Student: The target is the YokE-like PH domain-containing protein from Clostridium.

Target sequence: MLTKVEKLLEISKKGFESNEEIVHYIYGAYEKVFNGKSTLRTGILIATNKKIRFCSKRFFTVFNDVVEYEDLYNVELSQEKFGDKVFIHCKKQSCSMRFVEDQNLIKFVDFIKENKGKRKQQLKD

Starting antibody Fv, with heavy (HC) and light (LC) chains each numbered sequentially: VH: QVQLVQSGAEVKKPGASVKVSCKAFGYTFSYRSIHWVRQAPGQGLEWVGWIYGRSDHPNYAQKFQGRVTMTRDTSISTAYMELSRLRSDDTAVYYCARFSAGEPKLDIWGQGTMVTVSS VL: DIQMTQSPSSVSASVGDRVTIACRASESILIFFNWYQQRPGKAPQLLIYAGDHLVSGVPSRFSGSGSGTDFTLTINSLQPEDFATYYCQQVFGYPTTFGGGTKLEIK

This is the structural model for those sequences.
């Protein structure tokens, strides 16, 4: 029996590019703000060797989002009242993961720091 | 099996302190957070505070600021709550509960510790 | 603080009945909302999280619905073991807060 996280990873892999592999992932609430209004979806944020992907599923609806490493210029980790927040600073549209509690969180953040700003040609296979 | 086992019932006089322990079994305690919730006899649930597992940073409900201390000893997988300057209205069952992030929730509860404050 | 108003405070029902318990938040909490069951003399147990997700092992006669400010717990075909007090909780704003509880009595 697959866990919820394992099921979401399988769903997200369907959209992977050639030679795209999962490096790290965290579970939490994915937040984006448009025109002062916030959306929050719970799911997995996946750092792959090619890009950052978010995947969530509620009932029959799958939501996917992508953050390109070349669009990302910083990542910040902070503690909130109900877990950690990872804020991803992007040129186009910033996002965050909230309510995160993961023993591998530092590795996730460090990997993103190592790859921020890289164009596709600069990313390792 | 995942469980939280709390220390036994306490009877205290007004002005005293009490320290309740909460020992975890069956999961990796070190990064997981613990919440404390109390219930006065015949009453509802009241949040006391929590201690964040990754940093050991506590957060207390305003009502308890200055009287409560929450700590952990990860070497024995145990969380503690100490409440000082006890009053009769602190008489309650005190629960520890494991926090589960993502969709925040209290998924595993200890059996509770009755603290009775009387002269 | 975000206030959680739970209703009714008590309800009496017969085995086999359908029971609905409501909880309203004083401001939007999205889906960050939980239901707990507390049987007499026992610790609370998580029943439903994220508004509508049943905890593994919880009978399918329990269901949760709602988002934003208005949430409901429904028990279809009430059983004797469902005699308990039910609490809602918001986990969006600081501090987390609980509803006042609903005591379910079986006739």
């Amino acid at each position: 029996m697959l866990t919820k996280v394992e099921k979401l990873l399988e769903i997200s892999k369907k959209g992977f590019e050639s030679n795209e592999e999962i490096v790290h992932y965290i579970y939490g609430a994915y937040e984006k703000v448009f025109n002062g209004k916030s959306t929050l979806r719970t799911g997995i944020l996946i750092a792959t060797n090619k890009k950052i992907r978010f995947c969530s599923k509620r009932f029959f609806t799958v939501f996917n989002d992508v953050v390109e490493y070349e669009d990302l210029y910083n990542v910040e980790l902070s503690q909130e009242k109900f877990g950690d927040k990872v804020f991803i600073h992007c040129k186009k549209q910033s996002c965050s993961m909230r309510f995160v509690e993961d023993q591998n969180l530092i590795k996730f953040v460090d990997f993103i720091k190592e790859n921020k700003g890289k164009r596709k040609q600069q990313l390792k296979d | 099996q995942v469980q939280l086992v709390q220390s036994g019932a306490e009877v205290k006089k007004p002005g005293a302190s009490v320290k309740v322990s909460c020992k975890a079994f069956g999961y990796t305690f070190s990064y997981r957070s613990i919440h404390w919730v109390r219930q006065a006899p015949g009453q509802g649930l009241e949040w006391v505070g929590w201690i964040y597992g990754r940093s050991d940073h506590p957060n207390y409900a305003q009502k308890f600021q200055g009287r409560v201390t929450m700590t952990r000893d990860t070497s024995i997988s145990t969380a503690y709550m100490e409440l000082s300057r006890l009053r009769s209205d602190d008489t309650a069952v005190y629960y520890c509960a494991r926090f589960s992030a993502g969709e925040p929730k209290l998924d595993i509860w200890g059996q509770g510790t009755m603290v009775t404050v009387s002269s | 603080d975000i206030q959680m108003t739970q209703s009714p405070s008590s309800v009496s029902a017969s085995v086999g009945d359908r029971v609905t318990i409501a909880c309203r938040a004083s401001e939007s909490i999205l889906i960050f909302f939980n239901w707990y069951q507390q049987r007499p003399g026992k610790a609370p147990q998580l029943l439903i999280y994220a508004g509508d997700h049943l905890v593994s092992g919880v009978p399918s006669r329990f269901s949760g619905s709602g988002s934003g400010t208005d949430f409901t717990l429904t028990i279809n075909s009430l059983q004797p073991e469902d005699f308990a007090t039910y609490y809602c909780q918001q986990v969006f704003g600081y501090p987390t807060t609980f509803g006042g509880g609903t005591k379910l009595e079986i006739k």

All structures and binding effects here are computed, and would need experiments to confirm them.

What happens with HC arginine 32 to aspartate and HC tyrosine 52 to glycine?

Tutor: Predicted affinity is far lower, and no reliable binding pose emerges. In CDR-H1, Arg32 forms a salt bridge with target Glu101, which aspartate would probably repel. In CDR-H2, glycine removes a side chain that lies against target Gln79, Gly83 and Asp84.

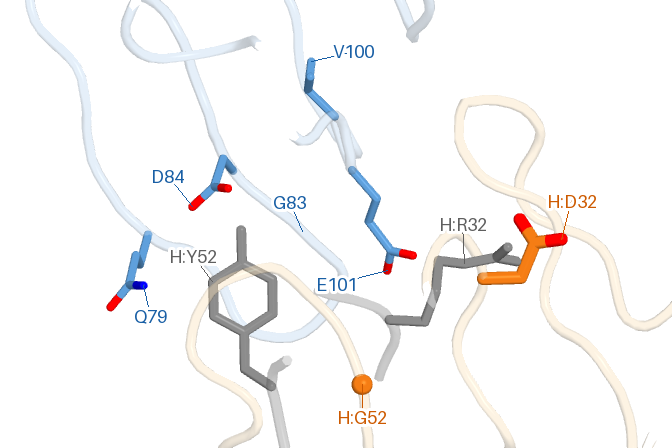
HC Tyr52 to glycine and Arg32 to aspartate near target Gln79, Asp84 and Glu101, with old side chains gray, new ones orange and target residues blue. Here and below, any dashes link polar atoms that lie close in one sampled model; some don't hold up in repeat predictions, and the text doesn't count them.

Student: What about HC tyrosine 31 to arginine, HC tyrosine 52 to lysine and LC alanine 50 to valine?

Tutor: They are predicted to destabilize the complex severely. The rings covering target Glu101 to Gln103 and the Gln79 patch both go, while LC Ala50 only grazes target Arg58. Without a dependable pose, the cause stays uncertain.

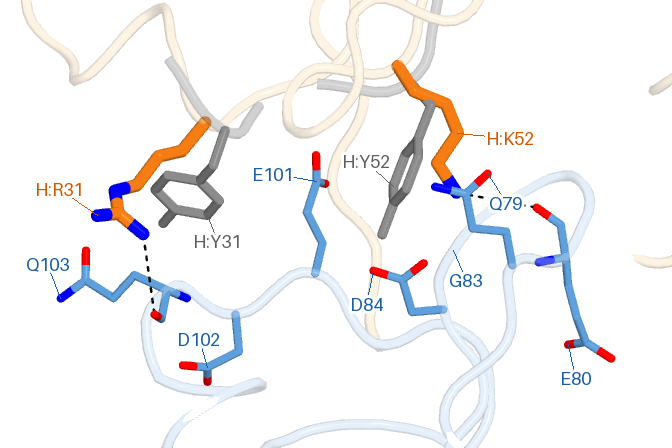
HC Tyr52 to lysine and Tyr31 to arginine near target Gln79, Asp84 and Gln103.

Student: And HC phenylalanine 99 to asparagine with HC glutamate 103 to serine, in CDR-H3?

Tutor: This candidate is predicted to diminish binding. Asparagine gives up the packing against target Phe82. Serine, short and uncharged, loses glutamate's salt bridge to target Lys4 and hydrogen bonds to Tyr27 and Thr42.

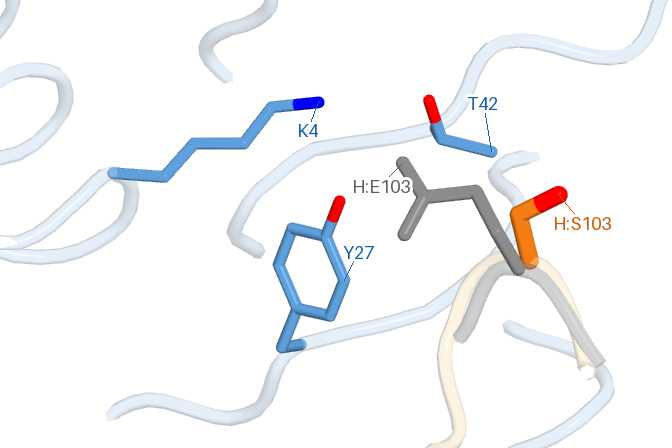
HC Glu103 to serine near target Lys4, Tyr27 and Thr42.

Student: How about HC tyrosine 52 to arginine with LC tyrosine 94 to glutamate?

Tutor: The pair is predicted to be neutral, so the parent sequence stays. Arginine still meets target Gln79 and hydrogen-bonds to the Glu80 backbone instead of Asp84. In CDR-L3, glutamate touches target Phe82 as well as Lys81, but CDR-L1 loses some packing.

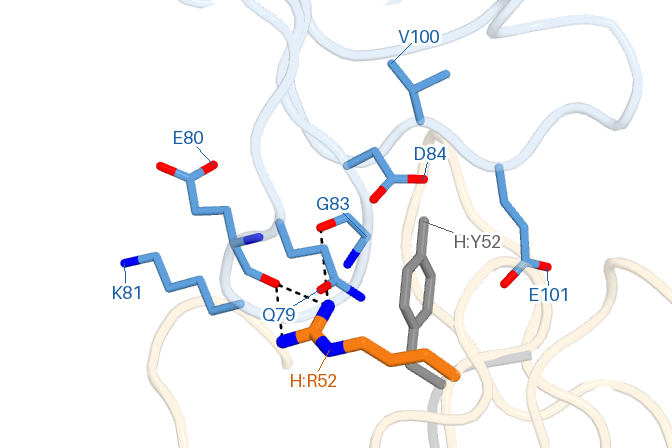
HC Tyr52 to arginine near target Gln79, Glu80 and Asp84.

Student: And HC serine 30 to threonine with HC tyrosine 31 to isoleucine?

Tutor: Predicted affinity is lower. HC position 30 makes no lasting contact either way. Tyrosine spans target Glu101, Asp102 and Gln103, whereas isoleucine reaches only Gln103, so the missing ring is the likelier cause.

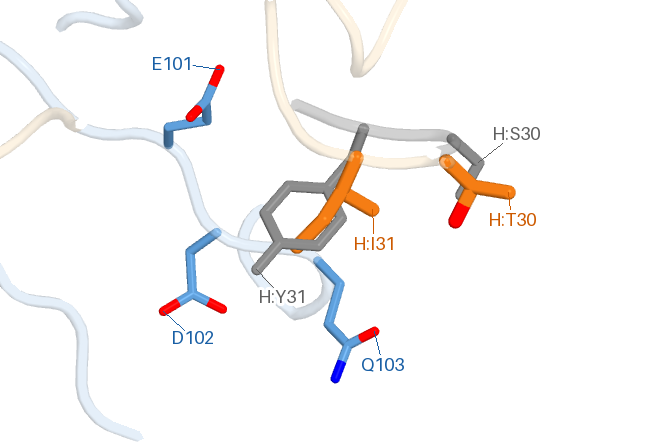
HC Tyr31 to isoleucine and Ser30 to threonine near target Glu101, Asp102 and Gln103.

Student: What of HC arginine 32 to phenylalanine with LC tyrosine 94 to glutamine?

Tutor: They are predicted to be strongly deleterious, leaving no trustworthy pose. Phenylalanine cannot pair with the charge of target Glu101, and glutamine removes the ring beside target Lys81.

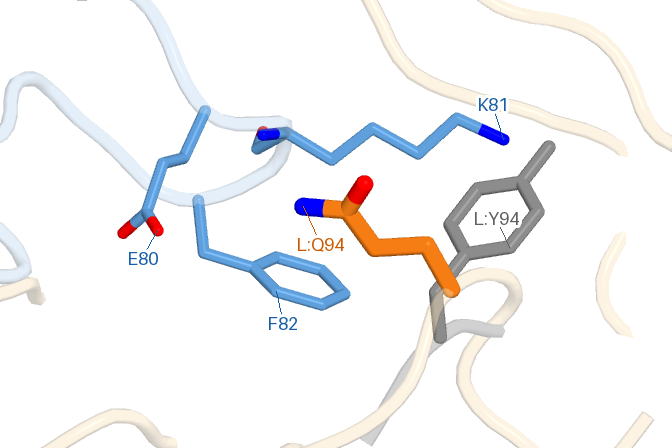
LC Tyr94 to glutamine near target Glu80, Lys81 and Phe82.

Student: Suppose HC tyrosine 52 to arginine comes with LC histidine 53 to glutamine?

Tutor: That is predicted to boost binding, and it becomes the parent sequence. Arginine meets target Gln79 and the Glu80 backbone, and replaces tyrosine's hydrogen bond to Asp84 with a salt bridge. In CDR-L2, glutamine, like histidine, only brushes target Arg58, though LC Ile31 now rests against that residue. The earlier pairing with this arginine is predicted to be neutral, so the accompanying substitution probably matters.

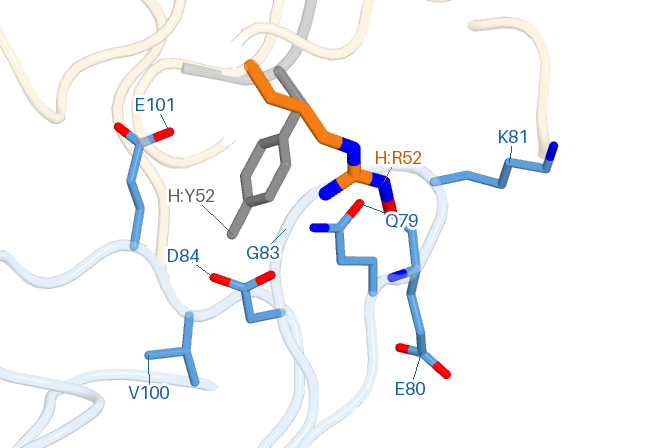
HC Tyr52 to arginine near target Gln79, Glu80 and Asp84.

Student: What about HC glycine 102 to alanine with HC proline 104 to leucine?

Tutor: Predicted affinity is much lower. Alanine keeps the backbone hydrogen bond to target Phe99 and adds contact with Tyr27 and Gly28, while leucine retains proline's partners, target Phe82 and Phe99. Yet CDR-H2 loses contacts with target Gln79 and Asp84. Glycine and proline strongly influence backbone shape, so an altered CDR-H3 may shift the antibody.

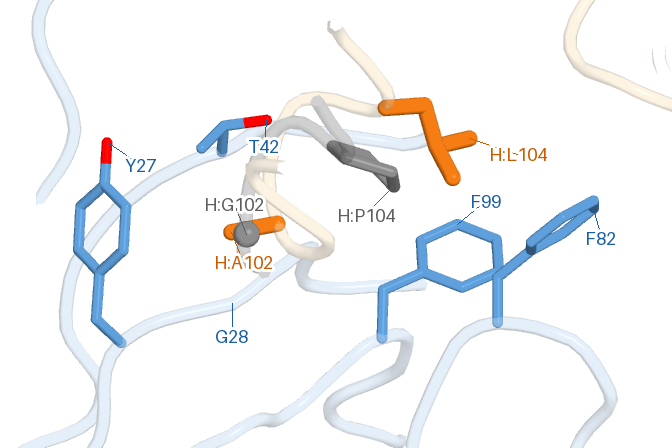
HC Gly102 to alanine and Pro104 to leucine near target Tyr27, Phe82 and Phe99.

Student: And HC arginine 32 to isoleucine, HC tryptophan 50 to valine and LC valine 91 to tyrosine?

Tutor: Together they are predicted to diminish binding sharply. Tyrosine and nearby residues add packing around target Phe82, but valine misses Lys81, and Glu101 loses both its salt bridge and its bond to the HC Ser33 backbone. Extra hydrophobic contact apparently cannot compensate.

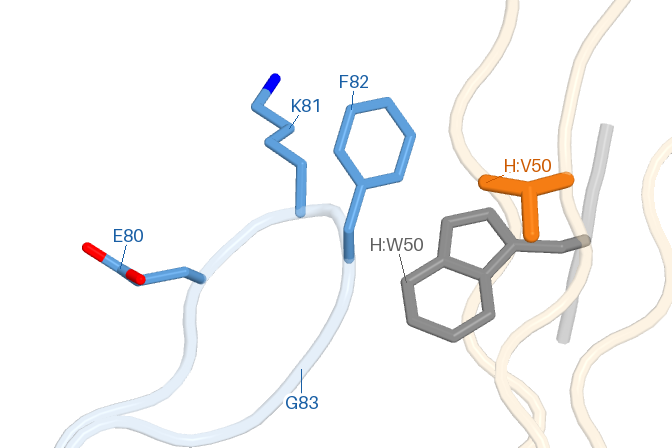
HC Trp50 to valine near target Lys81 and Phe82.

Student: How does HC phenylalanine 99 to methionine fare with LC isoleucine 31 to glutamate?

Tutor: This candidate is predicted to destabilize the complex greatly. Glutamate stays against target Arg58 and gains a hydrogen bond to Thr42, but methionine contacts target Glu101 instead of Phe82. The HC Arg32 salt bridge and HC Gly102 backbone bond vanish, suggesting a displaced interface.

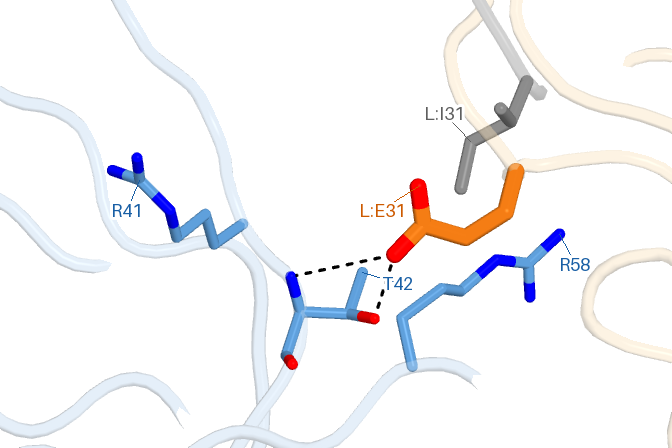
LC Ile31 to glutamate near target Arg41, Thr42 and Arg58.

Student: And HC serine 55 to methionine, HC glutamate 103 to histidine and LC leucine 30 to aspartate?

Tutor: Predicted affinity is far lower. Methionine touches target Gln79 without serine's hydrogen bond, histidine loses the polar links to target Lys4, Tyr27 and Thr42, and aspartate abandons hydrophobic target Leu40. Any of these could contribute.

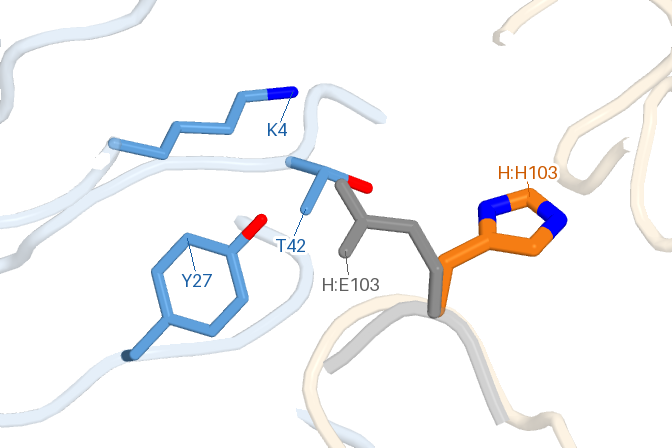
HC Glu103 to histidine near target Lys4, Tyr27 and Thr42.

Student: What about HC phenylalanine 99 to methionine, HC serine 100 to isoleucine and LC threonine 96 to valine?

Tutor: They are predicted to stabilize the complex, and all three enter the parent sequence. Methionine and valine preserve their predecessors' packing against target Phe82, joined by HC His35, while HC position 100 still has no stable contact. LC Phe92 gains a backbone hydrogen bond to target Lys81, and HC Arg52 trades its salt bridge for a hydrogen bond to target Gln79. Swapping threonine's hydroxyl for a methyl may suit the Phe82 ring, but no substitution can be credited alone.

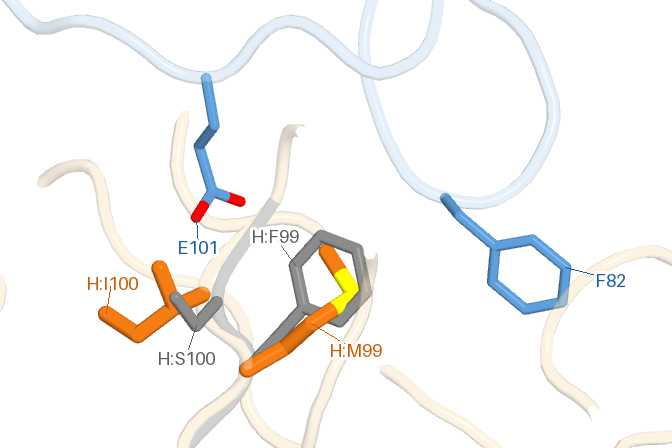
HC Phe99 to methionine and Ser100 to isoleucine near target Phe82 and Glu101.

Student: On this parent sequence, what do HC glycine 102 to alanine and HC proline 104 to leucine do?

Tutor: Again they are predicted to be highly deleterious. Alanine adds contacts, including a backbone hydrogen bond to target Thr42, but HC Glu103 loses its own bond there, and HC Arg52 and Ser55 lose theirs to target Gln79.

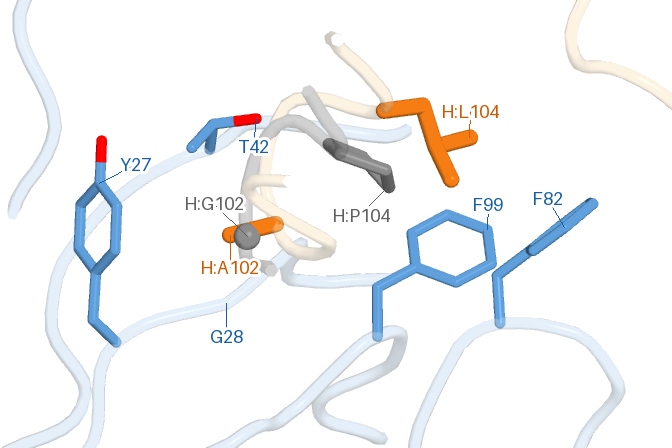
HC Gly102 to alanine and Pro104 to leucine near target Tyr27, Thr42 and Phe99.

Student: And HC glycine 102 to alanine with LC valine 91 to alanine and LC phenylalanine 92 to leucine?

Tutor: Predicted affinity is much lower. HC Ala102 presses against target Tyr27 and Gly28, and its backbone bonds to Thr42 instead of Phe99. LC position 91 remains marginal to the interface, while LC Leu92 loses the bond to target Lys81.

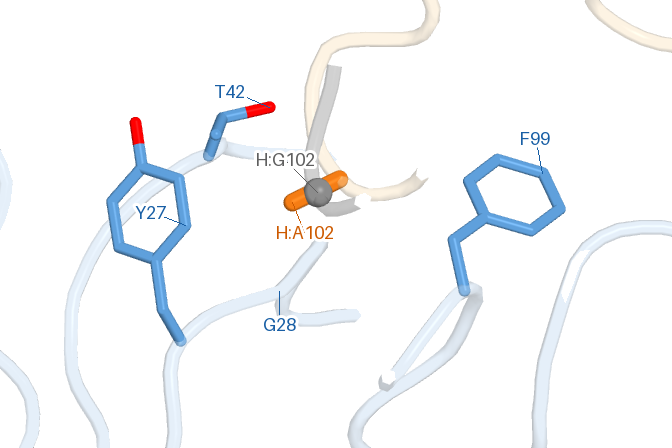
HC Gly102 to alanine near target Tyr27, Gly28, Thr42 and Phe99.

Student: What of HC serine 33 to asparagine with LC isoleucine 31 to glutamate?

Tutor: They are predicted to diminish binding greatly, with no convincing pose. Serine holds target Glu101 through both backbone and side chain, an arrangement the larger asparagine may disrupt. Glutamate might seem suited to target Arg58, yet both candidates carrying it fare badly.

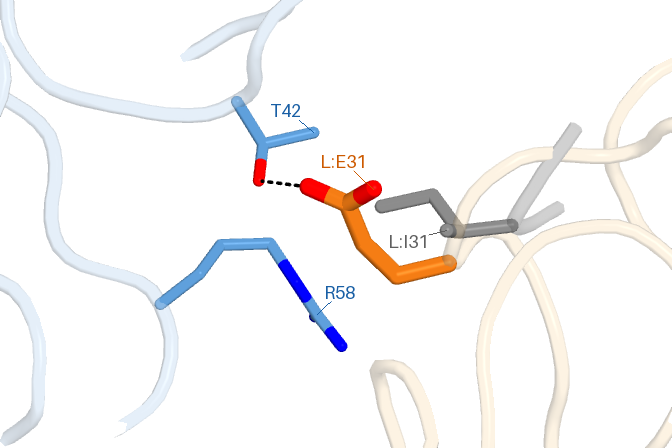
LC Ile31 to glutamate near target Thr42 and Arg58.

Student: How about HC tyrosine 31 to isoleucine with LC phenylalanine 32 to leucine?

Tutor: The pair is predicted to destabilize the complex markedly. Isoleucine again reaches only target Gln103, and leucine keeps target Phe99 but loses Leu40 and Thr42. Both sites seem to prefer a broad ring.

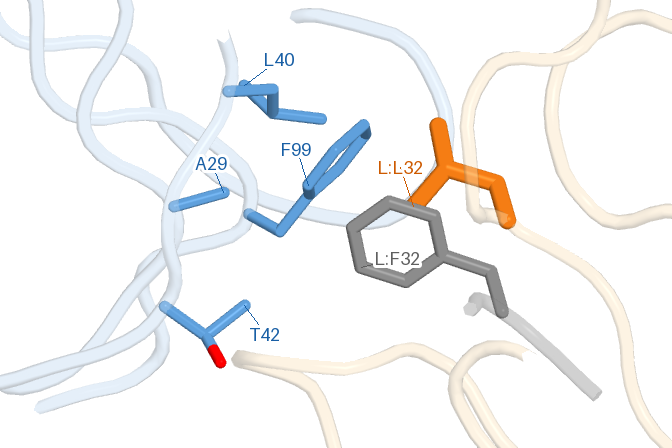
LC Phe32 to leucine near target Leu40, Thr42 and Phe99.

Student: And HC glycine 102 to alanine, LC leucine 30 to tyrosine and LC valine 91 to alanine?

Tutor: Predicted affinity is far lower. Tyrosine keeps contact with target Leu40, LC Ala91 still skims target Phe82, and HC Ala102 retains its backbone bond while meeting target Tyr27 and Gly28. These local contacts do not explain the drop, though HC His35 and LC Phe92 lose interactions elsewhere.

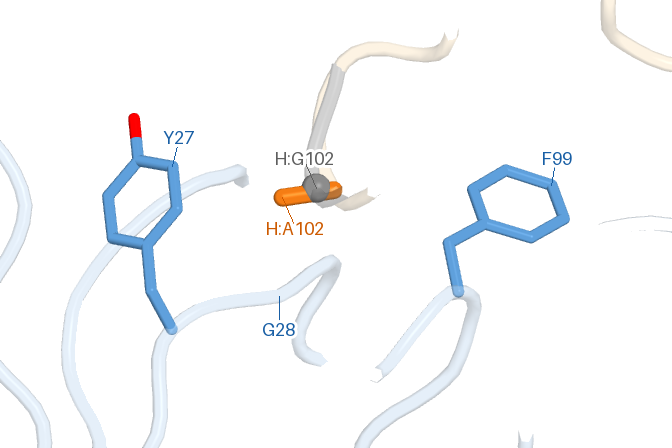
HC Gly102 to alanine near target Tyr27, Gly28 and Phe99.

Student: Which design comes out best overall?

Tutor: It carries HC Arg52, Met99 and Ile100 with LC Gln53 and Val96. Its predicted affinity is far higher than the starting design's, and its interface is modelled with confidence.

Final sequence: VH: QVQLVQSGAEVKKPGASVKVSCKAFGYTFSYRSIHWVRQAPGQGLEWVGWIRGRSDHPNYAQKFQGRVTMTRDTSISTAYMELSRLRSDDTAVYYCARMIAGEPKLDIWGQGTMVTVSS VL: DIQMTQSPSSVSASVGDRVTIACRASESILIFFNWYQQRPGKAPQLLIYAGDQLVSGVPSRFSGSGSGTDFTLTINSLQPEDFATYYCQQVFGYPVTFGGGTKLEIK

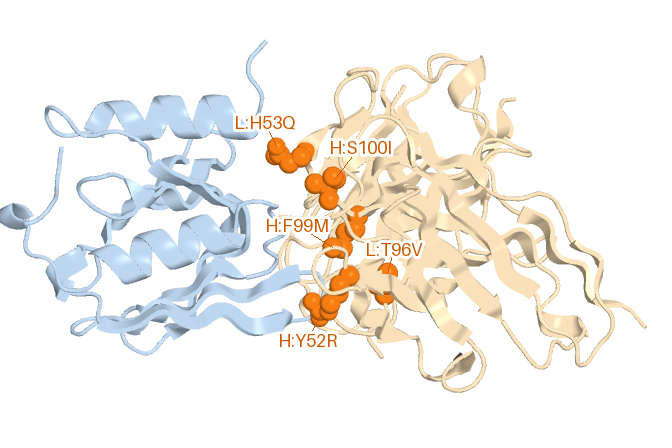
The final complex, with the target pale blue, the binder pale orange and side chains that differ from the start as orange spheres.

Student: So what does this target want from a binder?

Tutor: The predictions favor a nonpolar pocket around target Phe82, lined by HC Trp50, Met99 and Pro104 and LC Val96. They also favor matched polar partners: HC Arg32 and Ser33 for target Glu101, HC Glu103 for target Lys4, Tyr27 and Thr42, and hydrogen-bonding side chains at HC 52 and 55 for target Gln79. Aromatic rings suit HC 31 and LC 32, and hydrophobic side chains suit LC 30 and 31.

Because the substitutions come in groups, individual preferences are inferences. Still, the predictions argue against removing those charges or rings, putting acidic residues at LC 30 or 31, or enlarging HC Gly102, where every candidate with alanine gains local contacts yet has much lower predicted affinity.